A phenylalanine on a strand of the target, a bacterial DUF427 domain-containing protein, offered its aromatic ring to a 121-residue nanobody. Around it lay a largely hydrophobic patch that included a tryptophan, an aspartate and a neighbouring stretch of helix.

Target sequence: MEKPVPRSTPRTPESVWDYPRPPVMREDDRDVRVECAGQVVAETRRALRVLETSHPPVFYIPPRDVRTELLFPAVAGRTWCEWKGSARYWDVIVGHDVRPRAAWSYPRPEPGYAPLAGFFAFYPSRMDRCTVDGEEVTAQEGDFYGGWITAEVRGPFKGAPGTQLW

Starting nanobody: QVQLVETGGGSVQAGDSLTLSCAASERISSFLYMGWYRQVPGKEREPVAALLLSGPYTNYADSVEGRFTISRDNAKNTMYLRMSSLKPEDTAVYYCAAKRPGLSVWDLDYWGQGTQVTVSS

Predicted starting complex, target first:
Amino acid sequence: MEKPVPRSTPRTPESVWDYPRPPVMREDDRDVRVECAGQVVAETRRALRVLETSHPPVFYIPPRDVRTELLFPAVAGRTWCEWKGSARYWDVIVGHDVRPRAAWSYPRPEPGYAPLAGFFAFYPSRMDRCTVDGEEVTAQEGDFYGGWITAEVRGPFKGAPGTQLW
Amino acid sequence: QVQLVETGGGSVQAGDSLTLSCAASERISSFLYMGWYRQVPGKEREPVAALLLSGPYTNYADSVEGRFTISRDNAKNTMYLRMSSLKPEDTAVYYCAAKRPGLSVWDLDYWGQGTQVTVSS
Repeated sequence: MEKPVPRSTPRTPESVWDYPRPPVMREDDRDVRVECAGQVVAETRRALRVLETSHPPVFYIPPRDVRTELLFPAVAGRTWCEWKGSARYWDVIVGHDVRPRAAWSYPRPEPGYAPLAGFFAFYPSRMDRCTVDGEEVTAQEGDFYGGWITAEVRGPFKGAPGTQLW
Repeated sequence: QVQLVETGGGSVQAGDSLTLSCAASERISSFLYMGWYRQVPGKEREPVAALLLSGPYTNYADSVEGRFTISRDNAKNTMYLRMSSLKPEDTAVYYCAAKRPGLSVWDLDYWGQGTQVTVSS
């Protein structure tokens, strides 16, 4: 795995159709930052970037780099991922501003994804601003998926209407 | 060492109401959040309701929304669960639990011993 120093230039273009299935994890040392209601909810240079065919990457942020006092357990619902196991969902709460089910985590992931245990991923569509090395992220379409689209990541992406079979 | 003690359980008929209390041995305002959980023998403990201690936010399991209300009284160091329109499927042991700031986010830090709620048809 390549470990680049903080970048002043864009990374090489990537097609999501070259990503593997089942998904793989890569260490990423870029500045990954999540903002909501005027607060930095999370910021790290030690994210795990998860790559899966047809999906923009998801960034999983280590818990020590997340303001976990802003996370409130979503009591309703859990989901199951064939590869990673059972997901727990979190509301993000900043003052009176509530973003329901805006983050998820795998507290006990399947063995092949053990490094993700306790890491948090955020829906860019439910936050005010998500960035990678200062570049503002575009959210993956679809209410269920939480992929982070940056300029080097090339689609077409699963999530838009008519892509259910991808 | 924090202690949580549930009271108010009992046997009732379908359609009845009960209020559970969870008394804490220290100020509940020092917790990040508190919640109610329930367990039917042979099944996993499941969350019922949660309450954020720094503000008014609460959330509920789909199966109890509109019927149960979580609340608190900081002066009495007590959290409540008002259960109305009770159904036989609400029969379970009910536990209160609390989470302190700065500890692992995955597990609740403190649990009560539980109180039995039985709802007859």

All structures and outcomes here came from computational prediction, and no affinity was measured. Residues are numbered sequentially along each chain, not by an antibody scheme. Each variant was made from the best design so far, the incumbent, and compared with it.

The first variant changed the binder's asparagine 59 to isoleucine. In CDR2, Asn59 lay against the target's Phe72 and Val75 and hydrogen-bonded to Asp91 and the backbone of Pro73. The mutation was predicted to be very harmful, and the nanobody could no longer be placed reliably. Isoleucine's side chain cannot form hydrogen bonds, so it probably left those polar partners unsatisfied.

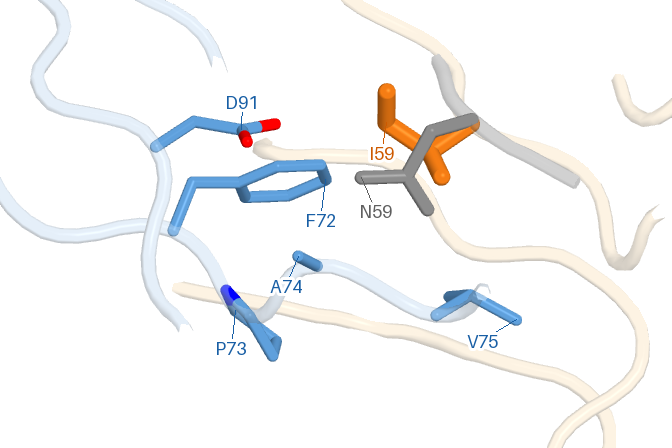
Asparagine 59 to isoleucine, overlaid on the earlier pose near Phe72, Pro73 and Asp91, with the old side chain gray, the new one orange and target residues blue. Throughout, dashed lines are the polar contacts of just the one model drawn; the discussion ignores those that don't recur across predictions.

In CDR1, the binder's Tyr33 rested on the target's Phe72 and Pro73. Changing tyrosine 33 to lysine made the modelled interface deteriorate sharply, leaving no trustworthy binding arrangement. A flexible, charged chain was probably a poor substitute for a flat ring against these nonpolar residues.

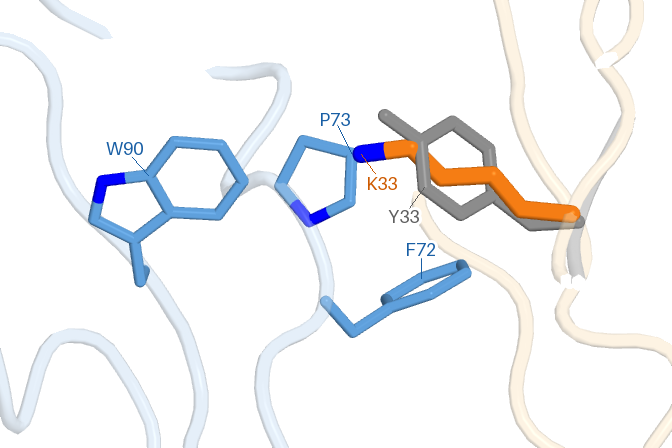
Tyrosine 33 to lysine, overlaid on the earlier pose beside the target's Phe72, Pro73 and Trp90.

The next variant combined tyrosine 33 to leucine, tyrosine 57 to asparagine and tryptophan 106 to tyrosine. Tyr33 covered the target's Phe72 and Pro73, while Tyr57 in CDR2 touched Phe72, Ile93, Val98 and Asp91, hydrogen-bonding to the aspartate. Trp106 in CDR3 met the target's Trp90, Ser105, Pro107, Gly118 and Phe120. This variant underperformed badly in silico, and its placement was uncertain. All three mutations reduced aromatic surface, but their effects could not be separated.

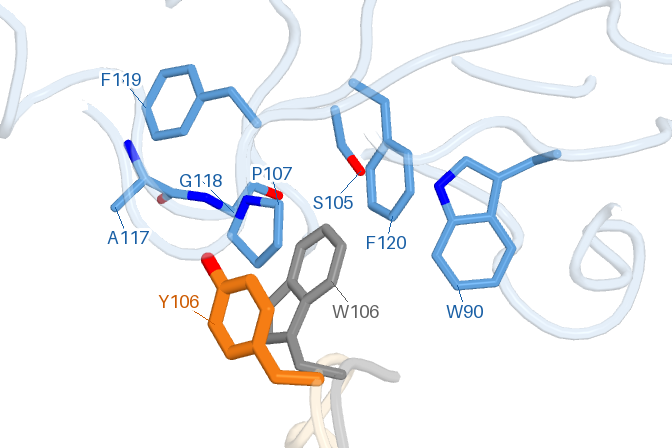
Tryptophan 106 to tyrosine, overlaid on the earlier pose among the target's Trp90, Pro107 and Phe120.

Changing asparagine 59 to phenylalanine put a ring in place of the amide that bonded to the target's Pro73 and Asp91. The modelled interface deteriorated severely, and no dependable pose emerged. As with isoleucine, the loss of hydrogen bonding was a likely cause, perhaps compounded by bulk.

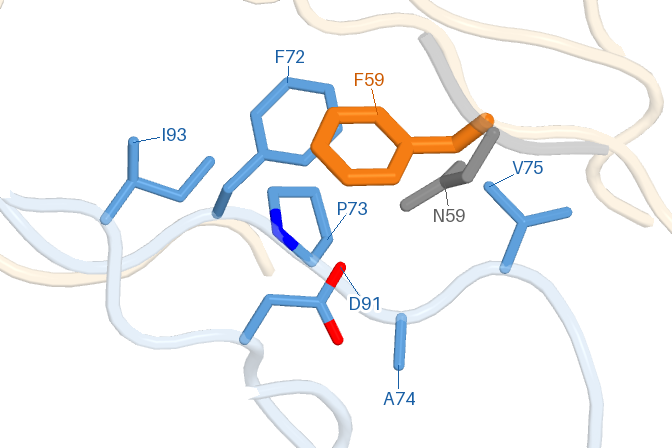
Asparagine 59 to phenylalanine, overlaid on the earlier pose near the target's Phe72, Pro73 and Asp91.

Tyrosine 57 to serine, asparagine 59 to leucine and valine 105 to leucine came together. Both CDR2 residues had touched the target's Phe72 and bonded to Asp91, and Val105 in CDR3 had leaned on Trp90 and Phe120. The combination was predicted to be strongly harmful, with no clear docking position. Losing Asn59 might have been enough, given the earlier results, though the other mutations could have contributed.

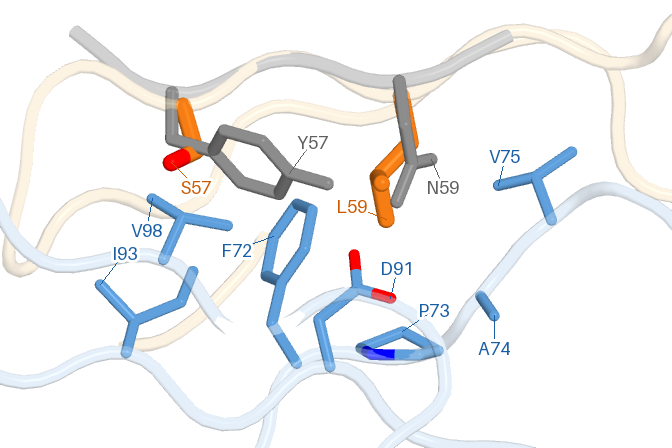
Asparagine 59 to leucine and tyrosine 57 to serine, overlaid on the earlier pose near the target's Phe72, Asp91 and Ile93.

Another variant changed leucine 32 to histidine in CDR1, where the leucine touched Glu69 on the target's helix. It outperformed the starting design in silico and became the incumbent. His32 kept the Glu69 contact and added a hydrogen bond to the backbone of the target's Leu71. That bond, which a leucine side chain cannot make, was the likely source of the gain.

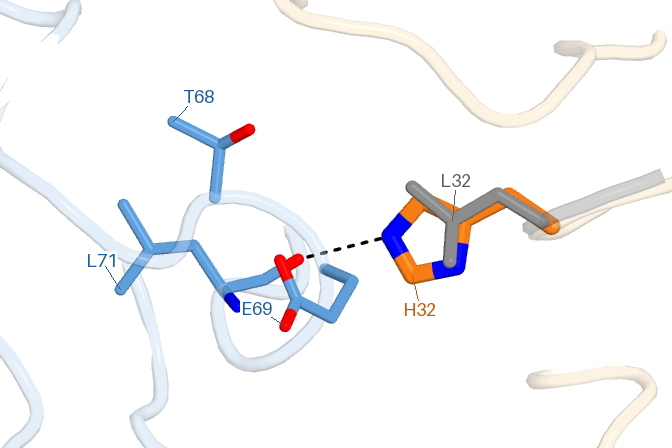
Leucine 32 to histidine, beside the target's Thr68, Glu69 and Leu71.

Tyrosine 33 to phenylalanine was then joined by leucine 51 to isoleucine and tryptophan 106 to phenylalanine. Tyr33 lay on the target's Phe72 and Pro73, Leu51 in CDR2 only grazed Phe72, and Trp106 occupied the patch around Trp90 and Phe120. The modelled interface improved, and all three mutations were carried forward. Each new residue kept its predecessor's partners, so these contacts did not explain the gain. They did suggest that neither the hydroxyl at 33 nor the larger indole ring at 106 was essential.

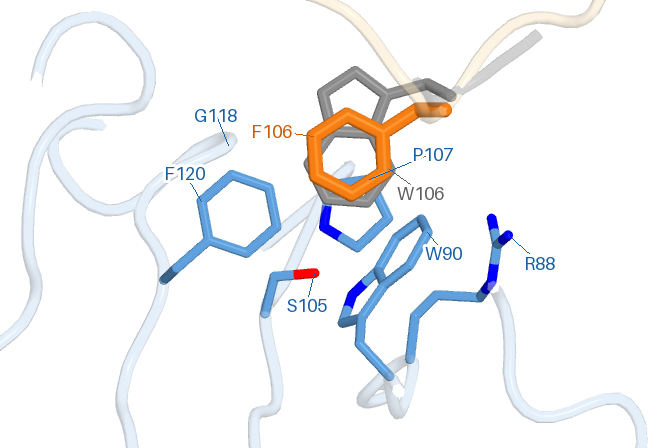
Tryptophan 106 to phenylalanine, among the target's Trp90, Pro107 and Phe120.

The binder's Ala50, in CDR2, sat against the target's Phe72. Changing alanine 50 to glycine was predicted to be very harmful. Gly50 only brushed Phe72 and Val75. Removing the methyl group probably left a gap beside the ring, and glycine may also have loosened the binder's backbone.

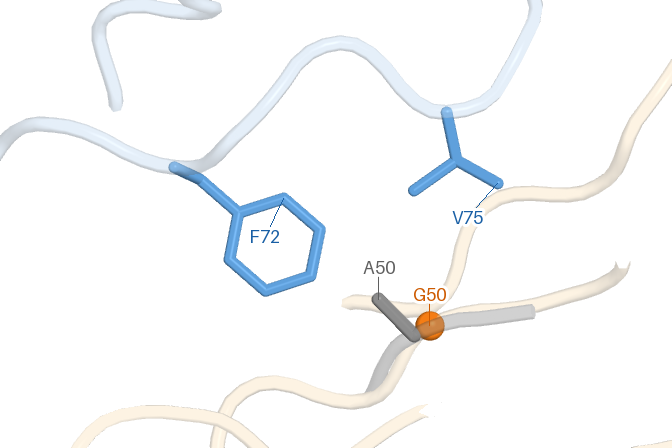
Alanine 50 to glycine, next to the target's Phe72 and Val75.

Leucine 52 to phenylalanine, tyrosine 57 to aspartate and phenylalanine 106 to arginine were tried together. In this incumbent, Leu52 in CDR2 touched the target's Phe72, Tyr57 reached Ile93 and Val98, and Phe106 lay in the Trp90 patch. The variant fell far short of the incumbent in silico and could not be positioned with confidence. Charges on hydrophobic surfaces or crowding at Phe72 were plausible causes, but none was isolated.

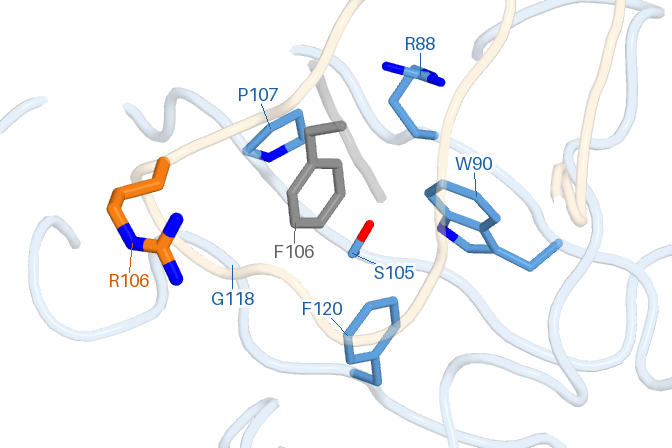
Phenylalanine 106 to arginine, overlaid on the earlier pose near the target's Arg88, Trp90 and Phe120.

A further combination changed alanine 50 to asparagine, leucine 103 to phenylalanine and phenylalanine 106 to arginine. Ala50 had touched the target's Phe72, Leu103 in CDR3 had touched Arg64, and Phe106 had nestled by Trp90 and Phe120. The modelled interface deteriorated greatly, and the pose was unreliable. Arginine at 106 had now appeared in two poor variants, which made it a suspect, though a larger, polar residue at 50 could also have been responsible.

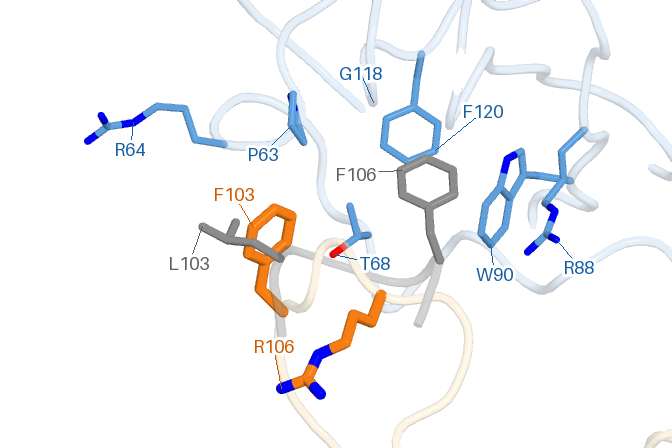
Phenylalanine 106 to arginine and leucine 103 to phenylalanine, with the target's Arg64, Arg88, Trp90 and Phe120.

On its own, leucine 52 to aspartate replaced a hydrocarbon contact with the target's Phe72. This was predicted to be severely harmful, and no convincing complex formed in the model. Burying a carboxylate against the ring would probably cost its surrounding water without supplying a polar partner.

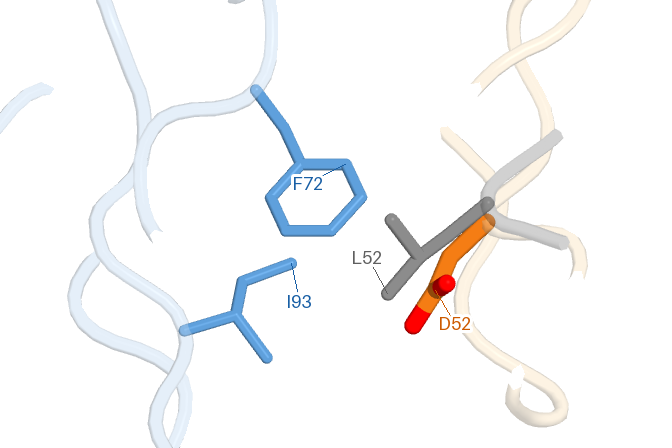
Leucine 52 to aspartate, beside the target's Phe72 and Ile93.

Tyrosine 57 to valine shortened a side chain that touched the target's Ile93 and Val98 but, in this incumbent, no longer bonded to Asp91. The variant outperformed the incumbent in silico and replaced it. Val57 touched Phe72 and Ile93, and the binder's Asn59 gained a contact with the target's Ala74. A compact hydrophobic residue may have let CDR2 settle closer. The small replacements tried earlier had all been polar and accompanied by other mutations.

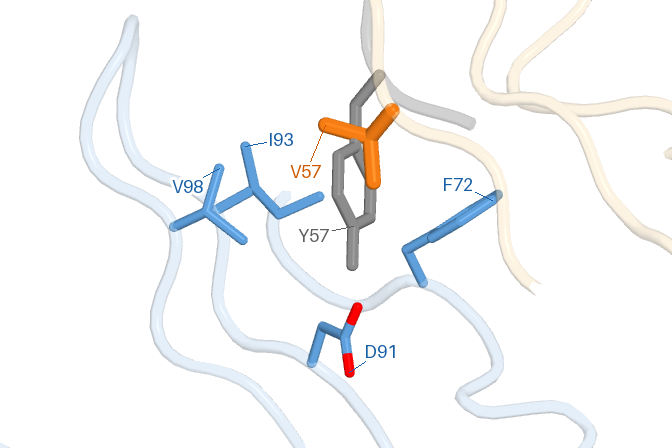
Tyrosine 57 to valine, near the target's Phe72, Asp91, Ile93 and Val98.

Next came asparagine 59 to valine. The asparagine now touched the target's Phe72, Ala74 and Val75 and still bonded to Pro73 and Asp91. The variant underperformed by a wide margin in silico, without a credible pose. Since even a small nonpolar residue fared poorly, missing hydrogen bonds explained this position better than size did.

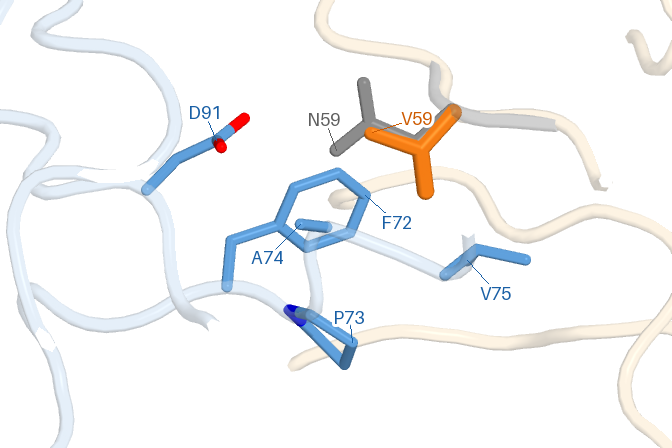
Asparagine 59 to valine, overlaid on the earlier pose near the target's Pro73, Ala74 and Asp91.

Histidine 32 to leucine restored the original residue where histidine had touched the target's Glu69 and bonded to the Leu71 backbone. The reversal was predicted to be harmful, so His32 stayed. Leu32 kept the Glu69 contact but lost the bond, and a new contact between the binder's Val105 and the target's Thr68 evidently did not compensate. This supported the hydrogen bond as histidine's contribution.

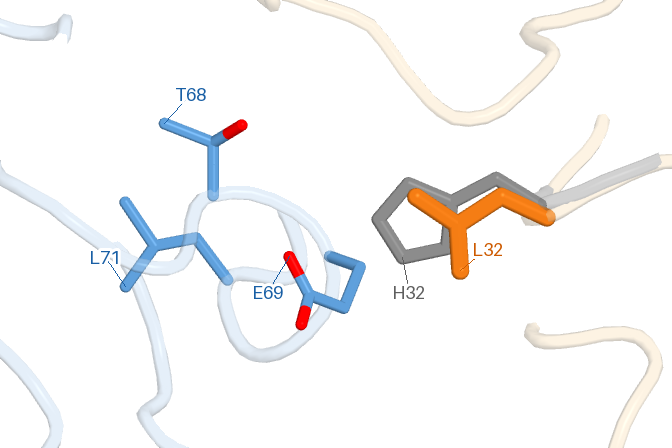
Histidine 32 to leucine, beside the target's Thr68, Glu69 and Leu71.

Another variant brought together isoleucine 51 to threonine, arginine 100 to alanine and valine 105 to isoleucine. Ile51 skimmed the target's Phe72, Arg100 in CDR3 had no consistent partner, and Val105 touched Trp90 and Phe120. The modelled interface improved, and all three were kept. Thr51 remained marginal and Ala100 made no lasting contact. Ile105 held on to Trp90 and exchanged Phe120 for Thr68 and Leu71, while the binder's Gly102 lost a backbone hydrogen bond to Thr68. Better packing at 105 was a plausible explanation, but it was not tested alone.

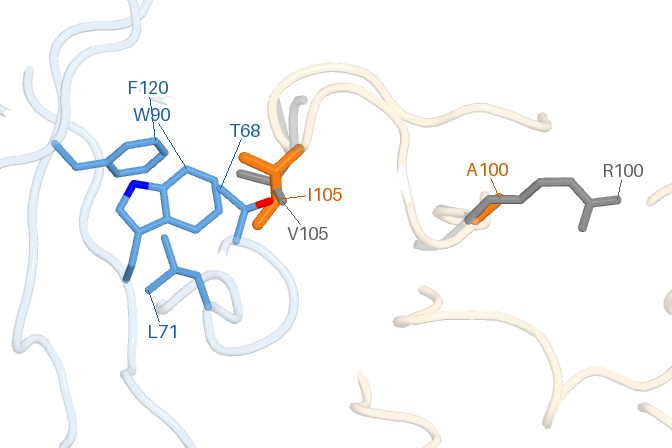
Valine 105 to isoleucine and arginine 100 to alanine, with the target's Thr68, Leu71, Trp90 and Phe120.

That variant was the best overall. It far outperformed the starting nanobody in silico, and its interface was predicted with confidence.

Final nanobody: QVQLVETGGGSVQAGDSLTLSCAASERISSFHFMGWYRQVPGKEREPVAATLLSGPVTNYADSVEGRFTISRDNAKNTMYLRMSSLKPEDTAVYYCAAKAPGLSIFDLDYWGQGTQVTVSS

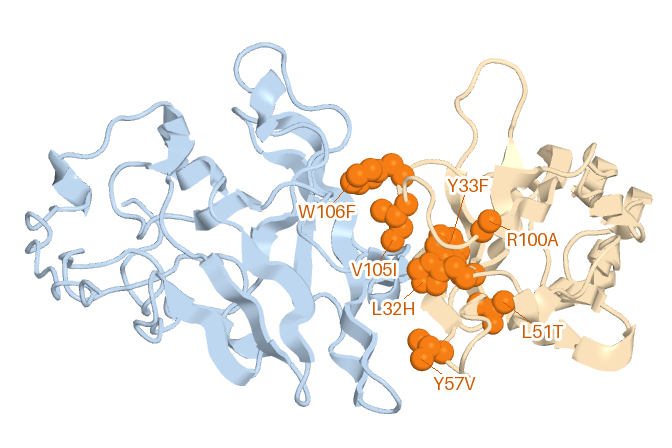
The final complex, with the target pale blue, the binder pale orange and side chains that differ from the start as orange spheres.

The predictions favored a close, nonpolar enclosure for the target's Phe72, built from an aromatic ring at binder position 33, alanine at 50, leucine at 52 and a compact valine at 57. The Trp90 patch suited an aromatic residue at 106 and a branched hydrophobic one at 105, although both positions changed only in combinations. Among polar contacts, the models favored asparagine at 59, bonding to the target's Asp91 and Pro73 backbone, and histidine at 32, bonding to its Leu71 backbone. They argued against nonpolar replacements for Asn59, lysine at 33, aspartate at 52, glycine at 50 and, less certainly, arginine at 106.